# Fitting a nanobody to an aromatic strand of a DUF6294 protein

A tryptophan midway along a run of five aromatic residues is the landmark of this site. It belongs to a DUF6294 domain-containing protein from Pseudonocardiaceae, possibly shown here as a single domain. All structures and outcomes are computed, with no experiments behind them.

Target: MQVSATAQAVCSGAGSCWFTWGRIKAGDCTMDHAKWTLNRDGSASFEAVITSSDSNDAWLMWVDALDSSRFVLGAIHHNGDPKFVKGTVKNQWHWWFARGSFNADFFDRIDSMRLKSHC

Starting nanobody: QVQLVESGGGLVQAGGSLRLSCAASGRTSSIELTGWFRQAPGKEREIVGAISIPSGSAYYADSVRGRVTISRDYAQNTVYLQMNSLKPEDTAVYYCAAVEFRETVIISNPDDYKYWGQGTQVTVSS

Predicted starting complex, target first:
Amino acid sequence: MQVSATAQAVCSGAGSCWFTWGRIKAGDCTMDHAKWTLNRDGSASFEAVITSSDSNDAWLMWVDALDSSRFVLGAIHHNGDPKFVKGTVKNQWHWWFARGSFNADFFDRIDSMRLKSHC
Amino acid sequence: QVQLVESGGGLVQAGGSLRLSCAASGRTSSIELTGWFRQAPGKEREIVGAISIPSGSAYYADSVRGRVTISRDYAQNTVYLQMNSLKPEDTAVYYCAAVEFRETVIISNPDDYKYWGQGTQVTVSS
Repeated sequence: MQVSATAQAVCSGAGSCWFTWGRIKAGDCTMDHAKWTLNRDGSASFEAVITSSDSNDAWLMWVDALDSSRFVLGAIHHNGDPKFVKGTVKNQWHWWFARGSFNADFFDRIDSMRLKSHC
Repeated sequence: QVQLVESGGGLVQAGGSLRLSCAASGRTSSIELTGWFRQAPGKEREIVGAISIPSGSAYYADSVRGRVTISRDYAQNTVYLQMNSLKPEDTAVYYCAAVEFRETVIISNPDDYKYWGQGTQVTVSS
């Protein structure tokens, strides 16, 4: 099951913007406290608390930075791969931490971030 | 290298409150998650809750939800456990534990935490 949700940027004057989502459910999987942080230098970090009621599930996630007109500026990726994957542990909560990167040239145009996920 | 030191334990009456501190020193910039565990006599070490150092988001075990709050002072490298409405069942040695960056931490699993404090005793009298 695929879910898509957009979060508005909250930015500091020190060159970072962060994006948060409420609880996300897809199939048997739950993701909570999802947060992306994007830095002016093009580095990105993610965290969420995840679980599933099924031992064979994995979260798949894609994230795009959007400008104020909702056009895609670019994807967040790791090692050139825009797909973030994390297997779940049945009936146990665990923190998922990930790092990524994006084209720093568009940092000052970022208005929102779209998170697409499926499990 | 990270060293963790708990403080603030002691004797308190049932219904009372206590705040524990976990002060981190050494290479603290590598810490992503700090957890509070407790161990009562004859029992296994159990999770109380954990906090993400970058975000301040916290997870709480069901047995203490609503009675505890975990917070951090990022500038002082300290994590706090505020416990309210204490019960004799909360009597235990309380430990803080920390994890450097890794992609996944099973929150309740002590084996996922690399650094541990020495513990501080909390005793709740009836």

Numbering is sequential along each chain, with no antibody scheme. The landmark is target W95, flanked by W93, H94, W96 and F97. The binder's CDR3 pairs with this stretch through backbone hydrogen bonds, while CDR1 and CDR2 pack alongside. Replacements are always in the binder, and each mutant is built from and compared with the best design so far.

## I to N at position 106

I106, in CDR3, rests against target H94. The replacement is predicted to be helpful and is carried forward. N106 still touches H94 and adds a hydrogen bond to target Q92, suggesting that an amide makes better use of this spot than a hydrocarbon.

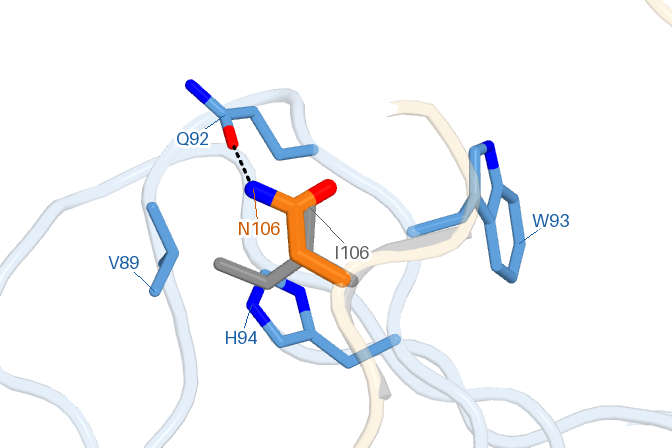
I to N at position 106 near target Q92 and H94, with the old side chain gray, the new one orange and target residues blue. Only one of the repeated predictions is pictured each time, with dashes for its possible hydrogen bonds; the text follows the consensus of the predictions, so the two can differ.

## Y to V at position 59

In CDR2, Y59 lies against target W93 and W95. Predicted binding is about the same, so tyrosine stays. Valine reaches only W95, which hints that a smaller hydrophobic contact can suffice.

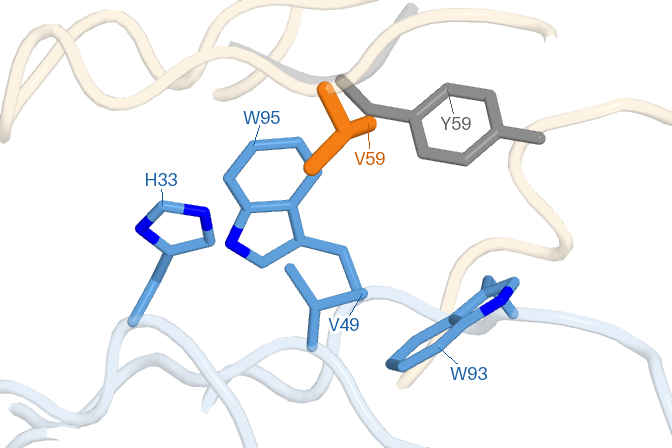
Y to V at position 59, with target W93 and W95.

## E to L at position 103, V to E at 105, I to V at 107

These CDR3 residues form backbone hydrogen bonds with target F97, W95 and W93, respectively. E103 also makes a salt bridge with target K86, and I107 contacts W93, H94 and W95.

Predicted binding is much weaker, and the mutant is dropped. No reliable pose emerges. Leucine cannot make the salt bridge, but the three effects cannot be separated.

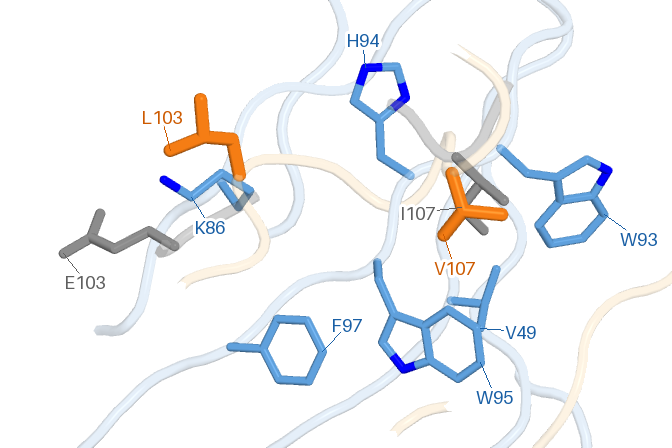
E to L at 103 and I to V at 107, laid onto the earlier pose near target K86, W93 and W95.

## L to I at position 33

L33, in CDR1, touches target W95 and F97. This conservative replacement is predicted to be very harmful and is discarded. Isoleucine touches the same rings, and binder T104 even gains a hydrogen bond to the W95 backbone, so the contacts do not explain the result. Branching nearer the backbone may fit poorly.

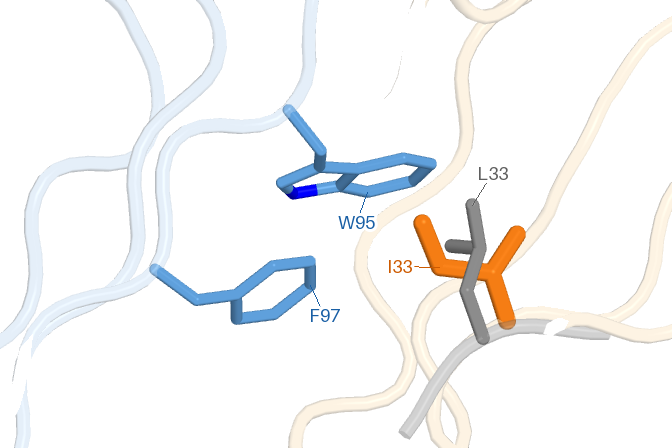
L to I at position 33, with target W95 and F97.

## S to V at position 52

S52, in CDR2, hydrogen-bonds to target E47 and sits against W95. Predicted binding is far weaker, so serine stays.

Valine contacts E47, W95 and F97 but has no hydroxyl for the carboxylate. Binder S57 now bonds to E47 and leaves target H33, while binder L33 loses F97 and Y59 loses W95. The extra bulk probably unsettles its neighbours.

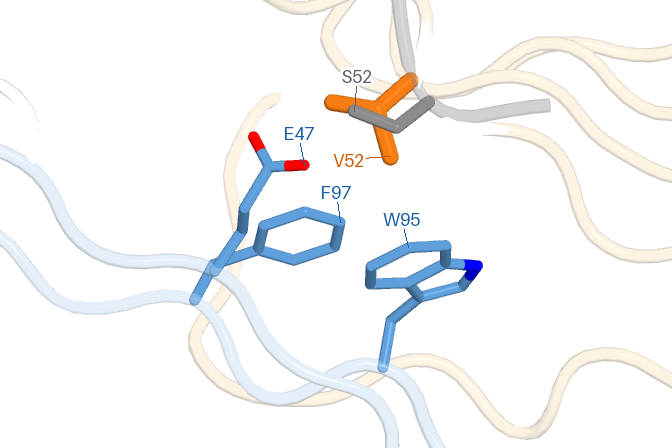
S to V at position 52, with target E47, W95 and F97.

## Y to N at position 59, N to H at 106, I to T at 107

Y59 and I107 both lean on target W93 and W95, and N106 bonds to Q92. The combination is predicted to be very harmful and is set aside. The model cannot place it confidently. Two polar replacements beside the tryptophans may be costly, though no single one can be blamed.

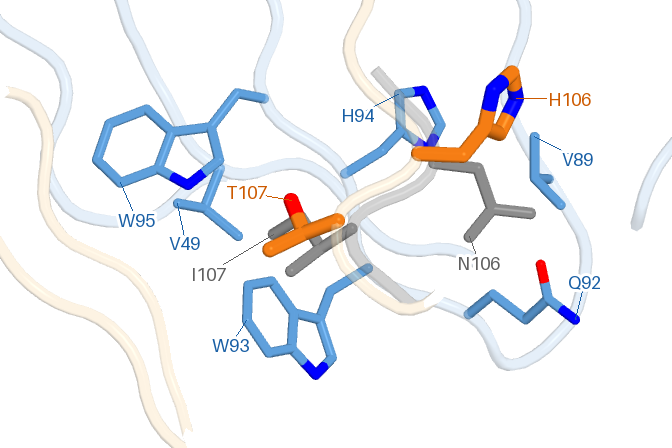
I to T at 107 and N to H at 106, with target Q92, W93, H94 and W95.

## P to I at position 54, T to L at 104, I to S at 107

P54 only grazes target K35 and E47, T104 touches K86, and I107 spans W93 through W95. Predicted binding drops sharply, and the mutant is not kept. The pose is again uncertain. Serine offers the rings little hydrophobic surface, but the other replacements could also contribute.

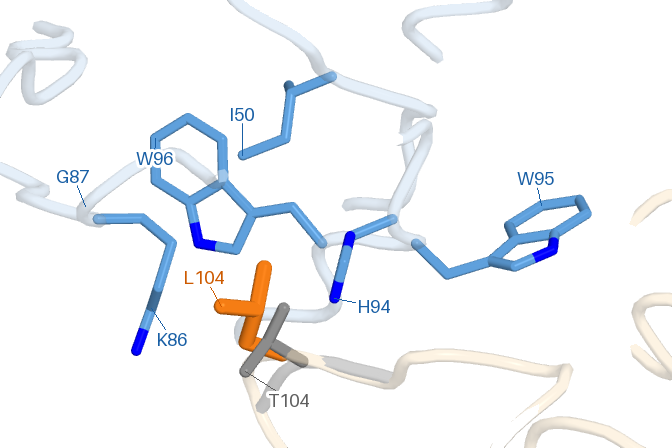
T to L at position 104, with target K86, H94 and W96.

## Y to R at position 59

Y59 contacts target W93 and W95. With arginine, predicted binding is much weaker, so tyrosine remains. R59 touches target V49 and W93 and forms a salt bridge with D32, but it leaves W95 and approaches the positive R23. Since valine is tolerated, charge repulsion or losing W95 is a likelier cause than losing the ring.

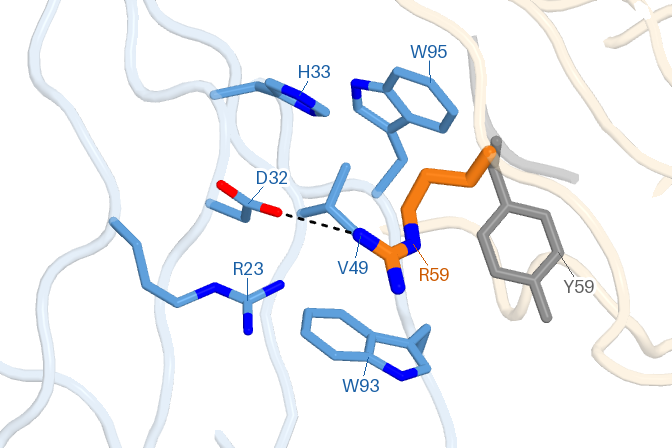
Y to R at position 59, with target R23, D32, W93 and W95.

## F to Y at position 101

F101, in CDR3, packs against target F97 and R99. Predicted binding is stronger, and this mutant becomes the best design so far. Tyrosine preserves both contacts and adds a hydrogen bond to the F97 backbone, plausibly gaining a polar anchor without sacrificing packing.

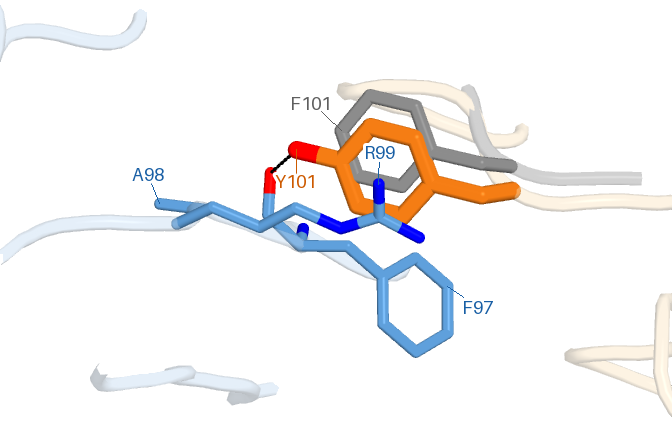
F to Y at position 101, with target F97 and R99.

## Y to F at position 59, R to F at 102, I to V at 107

Y59 and I107 share target W93 and W95, while R102 hardly reaches F97. Together, the replacements are predicted to be very harmful, and none is kept.

F59 retains both tryptophans and adds target V49, and F102 remains peripheral. V107 keeps its backbone bond to W93 but no longer packs against it. Among other shifts, binder Y101 loses its hydrogen bond and E32 leaves F97. These losses may matter, but no replacement is isolated.

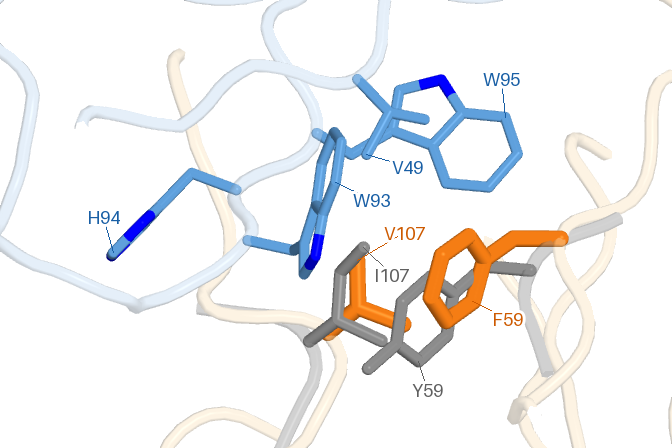
I to V at 107 and Y to F at 59, with target V49, W93 and W95.

## E to Q at position 32, T to I at 104, D to N at 111

E32 touches target F97, T104 now merely brushes K86, H94 and W95, and D111 has no steady partner. The set is predicted to be helpful, and all three are carried forward.

Q32 keeps F97, N111 still lacks a lasting contact, and I104 nestles against K86, H94 and W96. That packing is a plausible explanation, but removing two negative charges could also count.

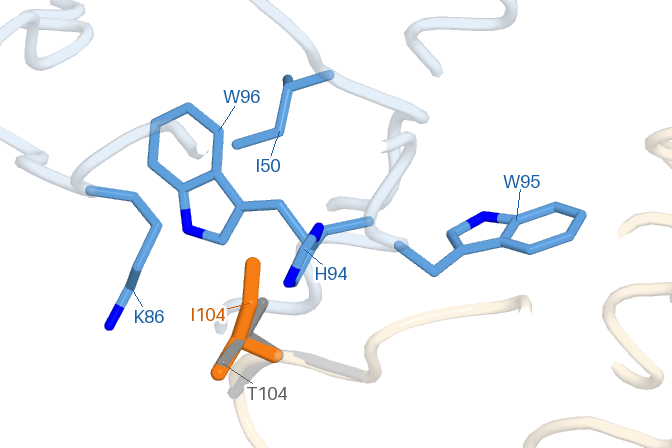
T to I at position 104, with target K86, H94 and W96.

## S to D at position 57

S57, in CDR2, touches target H33. The replacement is predicted to be harmless but no improvement, so serine stays. Aspartate loses H33 and sits near the like-charged E47. The contacts do not explain why this is tolerated.

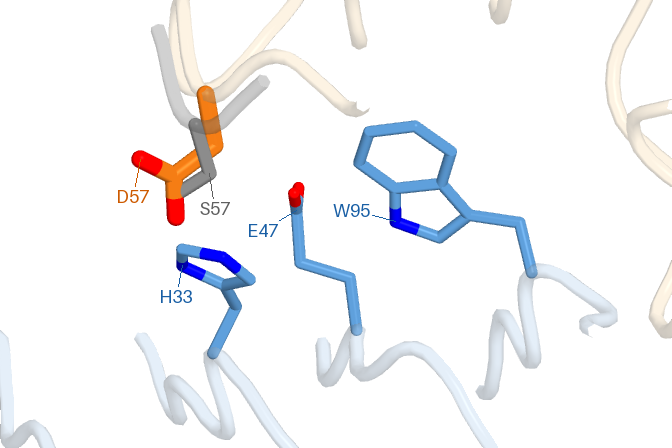
S to D at position 57, with target H33 and E47.

## L to Y at position 33

L33 now contacts just target W95. Predicted binding is far weaker, and leucine is retained. Tyrosine still touches W95, as binder V105 now does, but Y59 loses that ring and Y101 loses its hydrogen bond and its R99 contact. Given the isoleucine result, this position seems sensitive to shape.

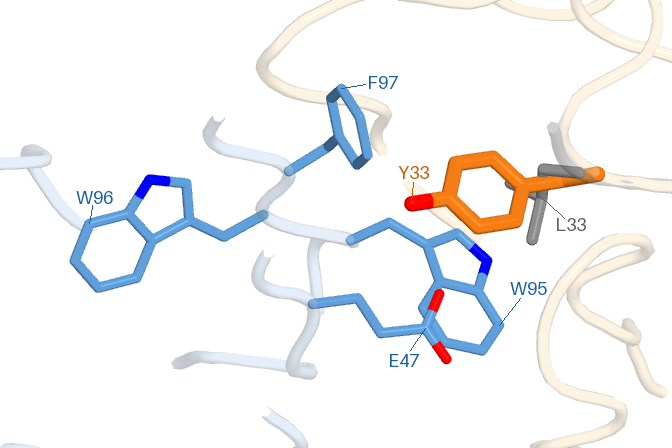
L to Y at position 33, with target W95 and F97.

## I to D at position 107

I107 bonds to the target W93 backbone and packs against W93, H94 and W95. The replacement is predicted to be very harmful and is dropped. Aspartate touches and hydrogen-bonds to W95 but loses W93 and H94. Binder Y59 also loses W93, and I104 loses W96, although V105 gains F97. A carboxylate seems a poor substitute for hydrophobic packing here.

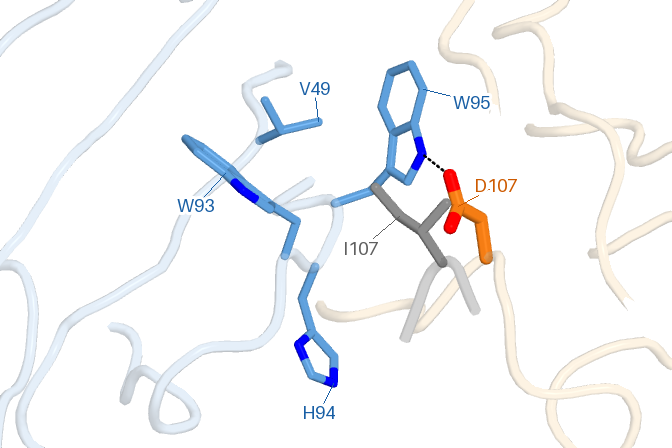
I to D at position 107, with target W93, H94 and W95.

## S to A at position 52

S52 offers its hydroxyl to target E47 and touches W95. Predicted binding is weaker, so serine stays. Alanine contacts W95 and F97 but cannot bond to E47. It costs less than valine, suggesting that both the hydroxyl and small size matter.

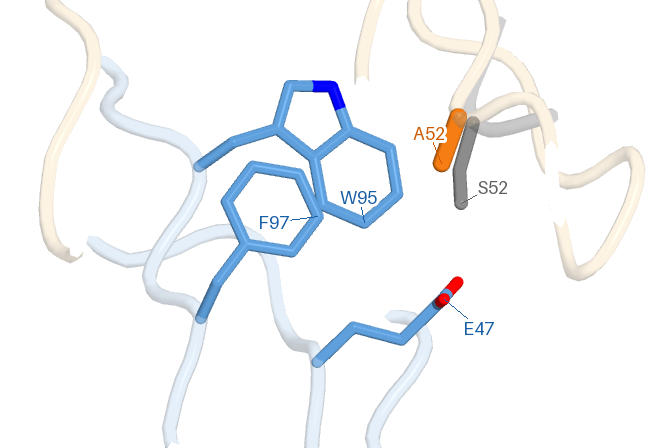
S to A at position 52, with target E47, W95 and F97.

## The resulting design

The best design overall carries Q32, Y101, I104, N106 and N111. Its interface is confidently modelled, and predicted binding is much stronger than at the start.

Final nanobody: QVQLVESGGGLVQAGGSLRLSCAASGRTSSIQLTGWFRQAPGKEREIVGAISIPSGSAYYADSVRGRVTISRDYAQNTVYLQMNSLKPEDTAVYYCAAVEYREIVNISNPNDYKYWGQGTQVTVSS

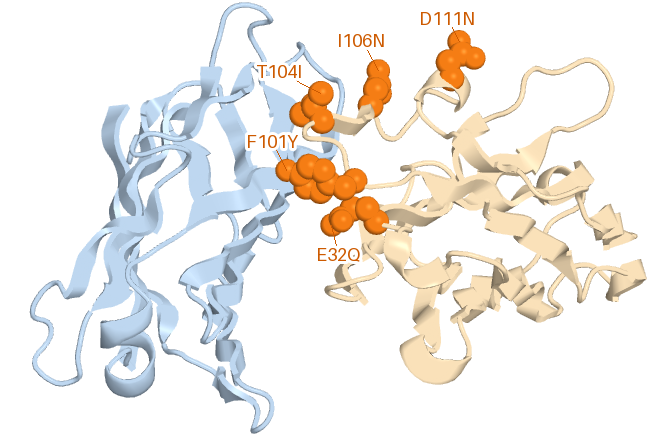
The final complex, with the target pale blue, the binder pale orange and side chains that differ from the start as orange spheres.

## What this target wants

The predictions favor a CDR3 whose positions 103, 105 and 107 pair with the backbone of target F97, W95 and W93. Around W95, they favor leucine at binder position 33, tyrosine or valine at 59, and isoleucine at 107. Every mutant altering 107 fares much worse, though only aspartate is tested alone.

Polar groups are favored where they have partners: binder S52 with target E47, Y101 with the F97 backbone, and N106 with Q92. Binder E103 and I104 both meet target K86, and S55 bonds to E47, but their individual contributions are untested.

The predictions argue against isoleucine or tyrosine at 33, losing the hydroxyl at 52, arginine at 59 and aspartate at 107, even when these bring a new hydrogen bond or salt bridge.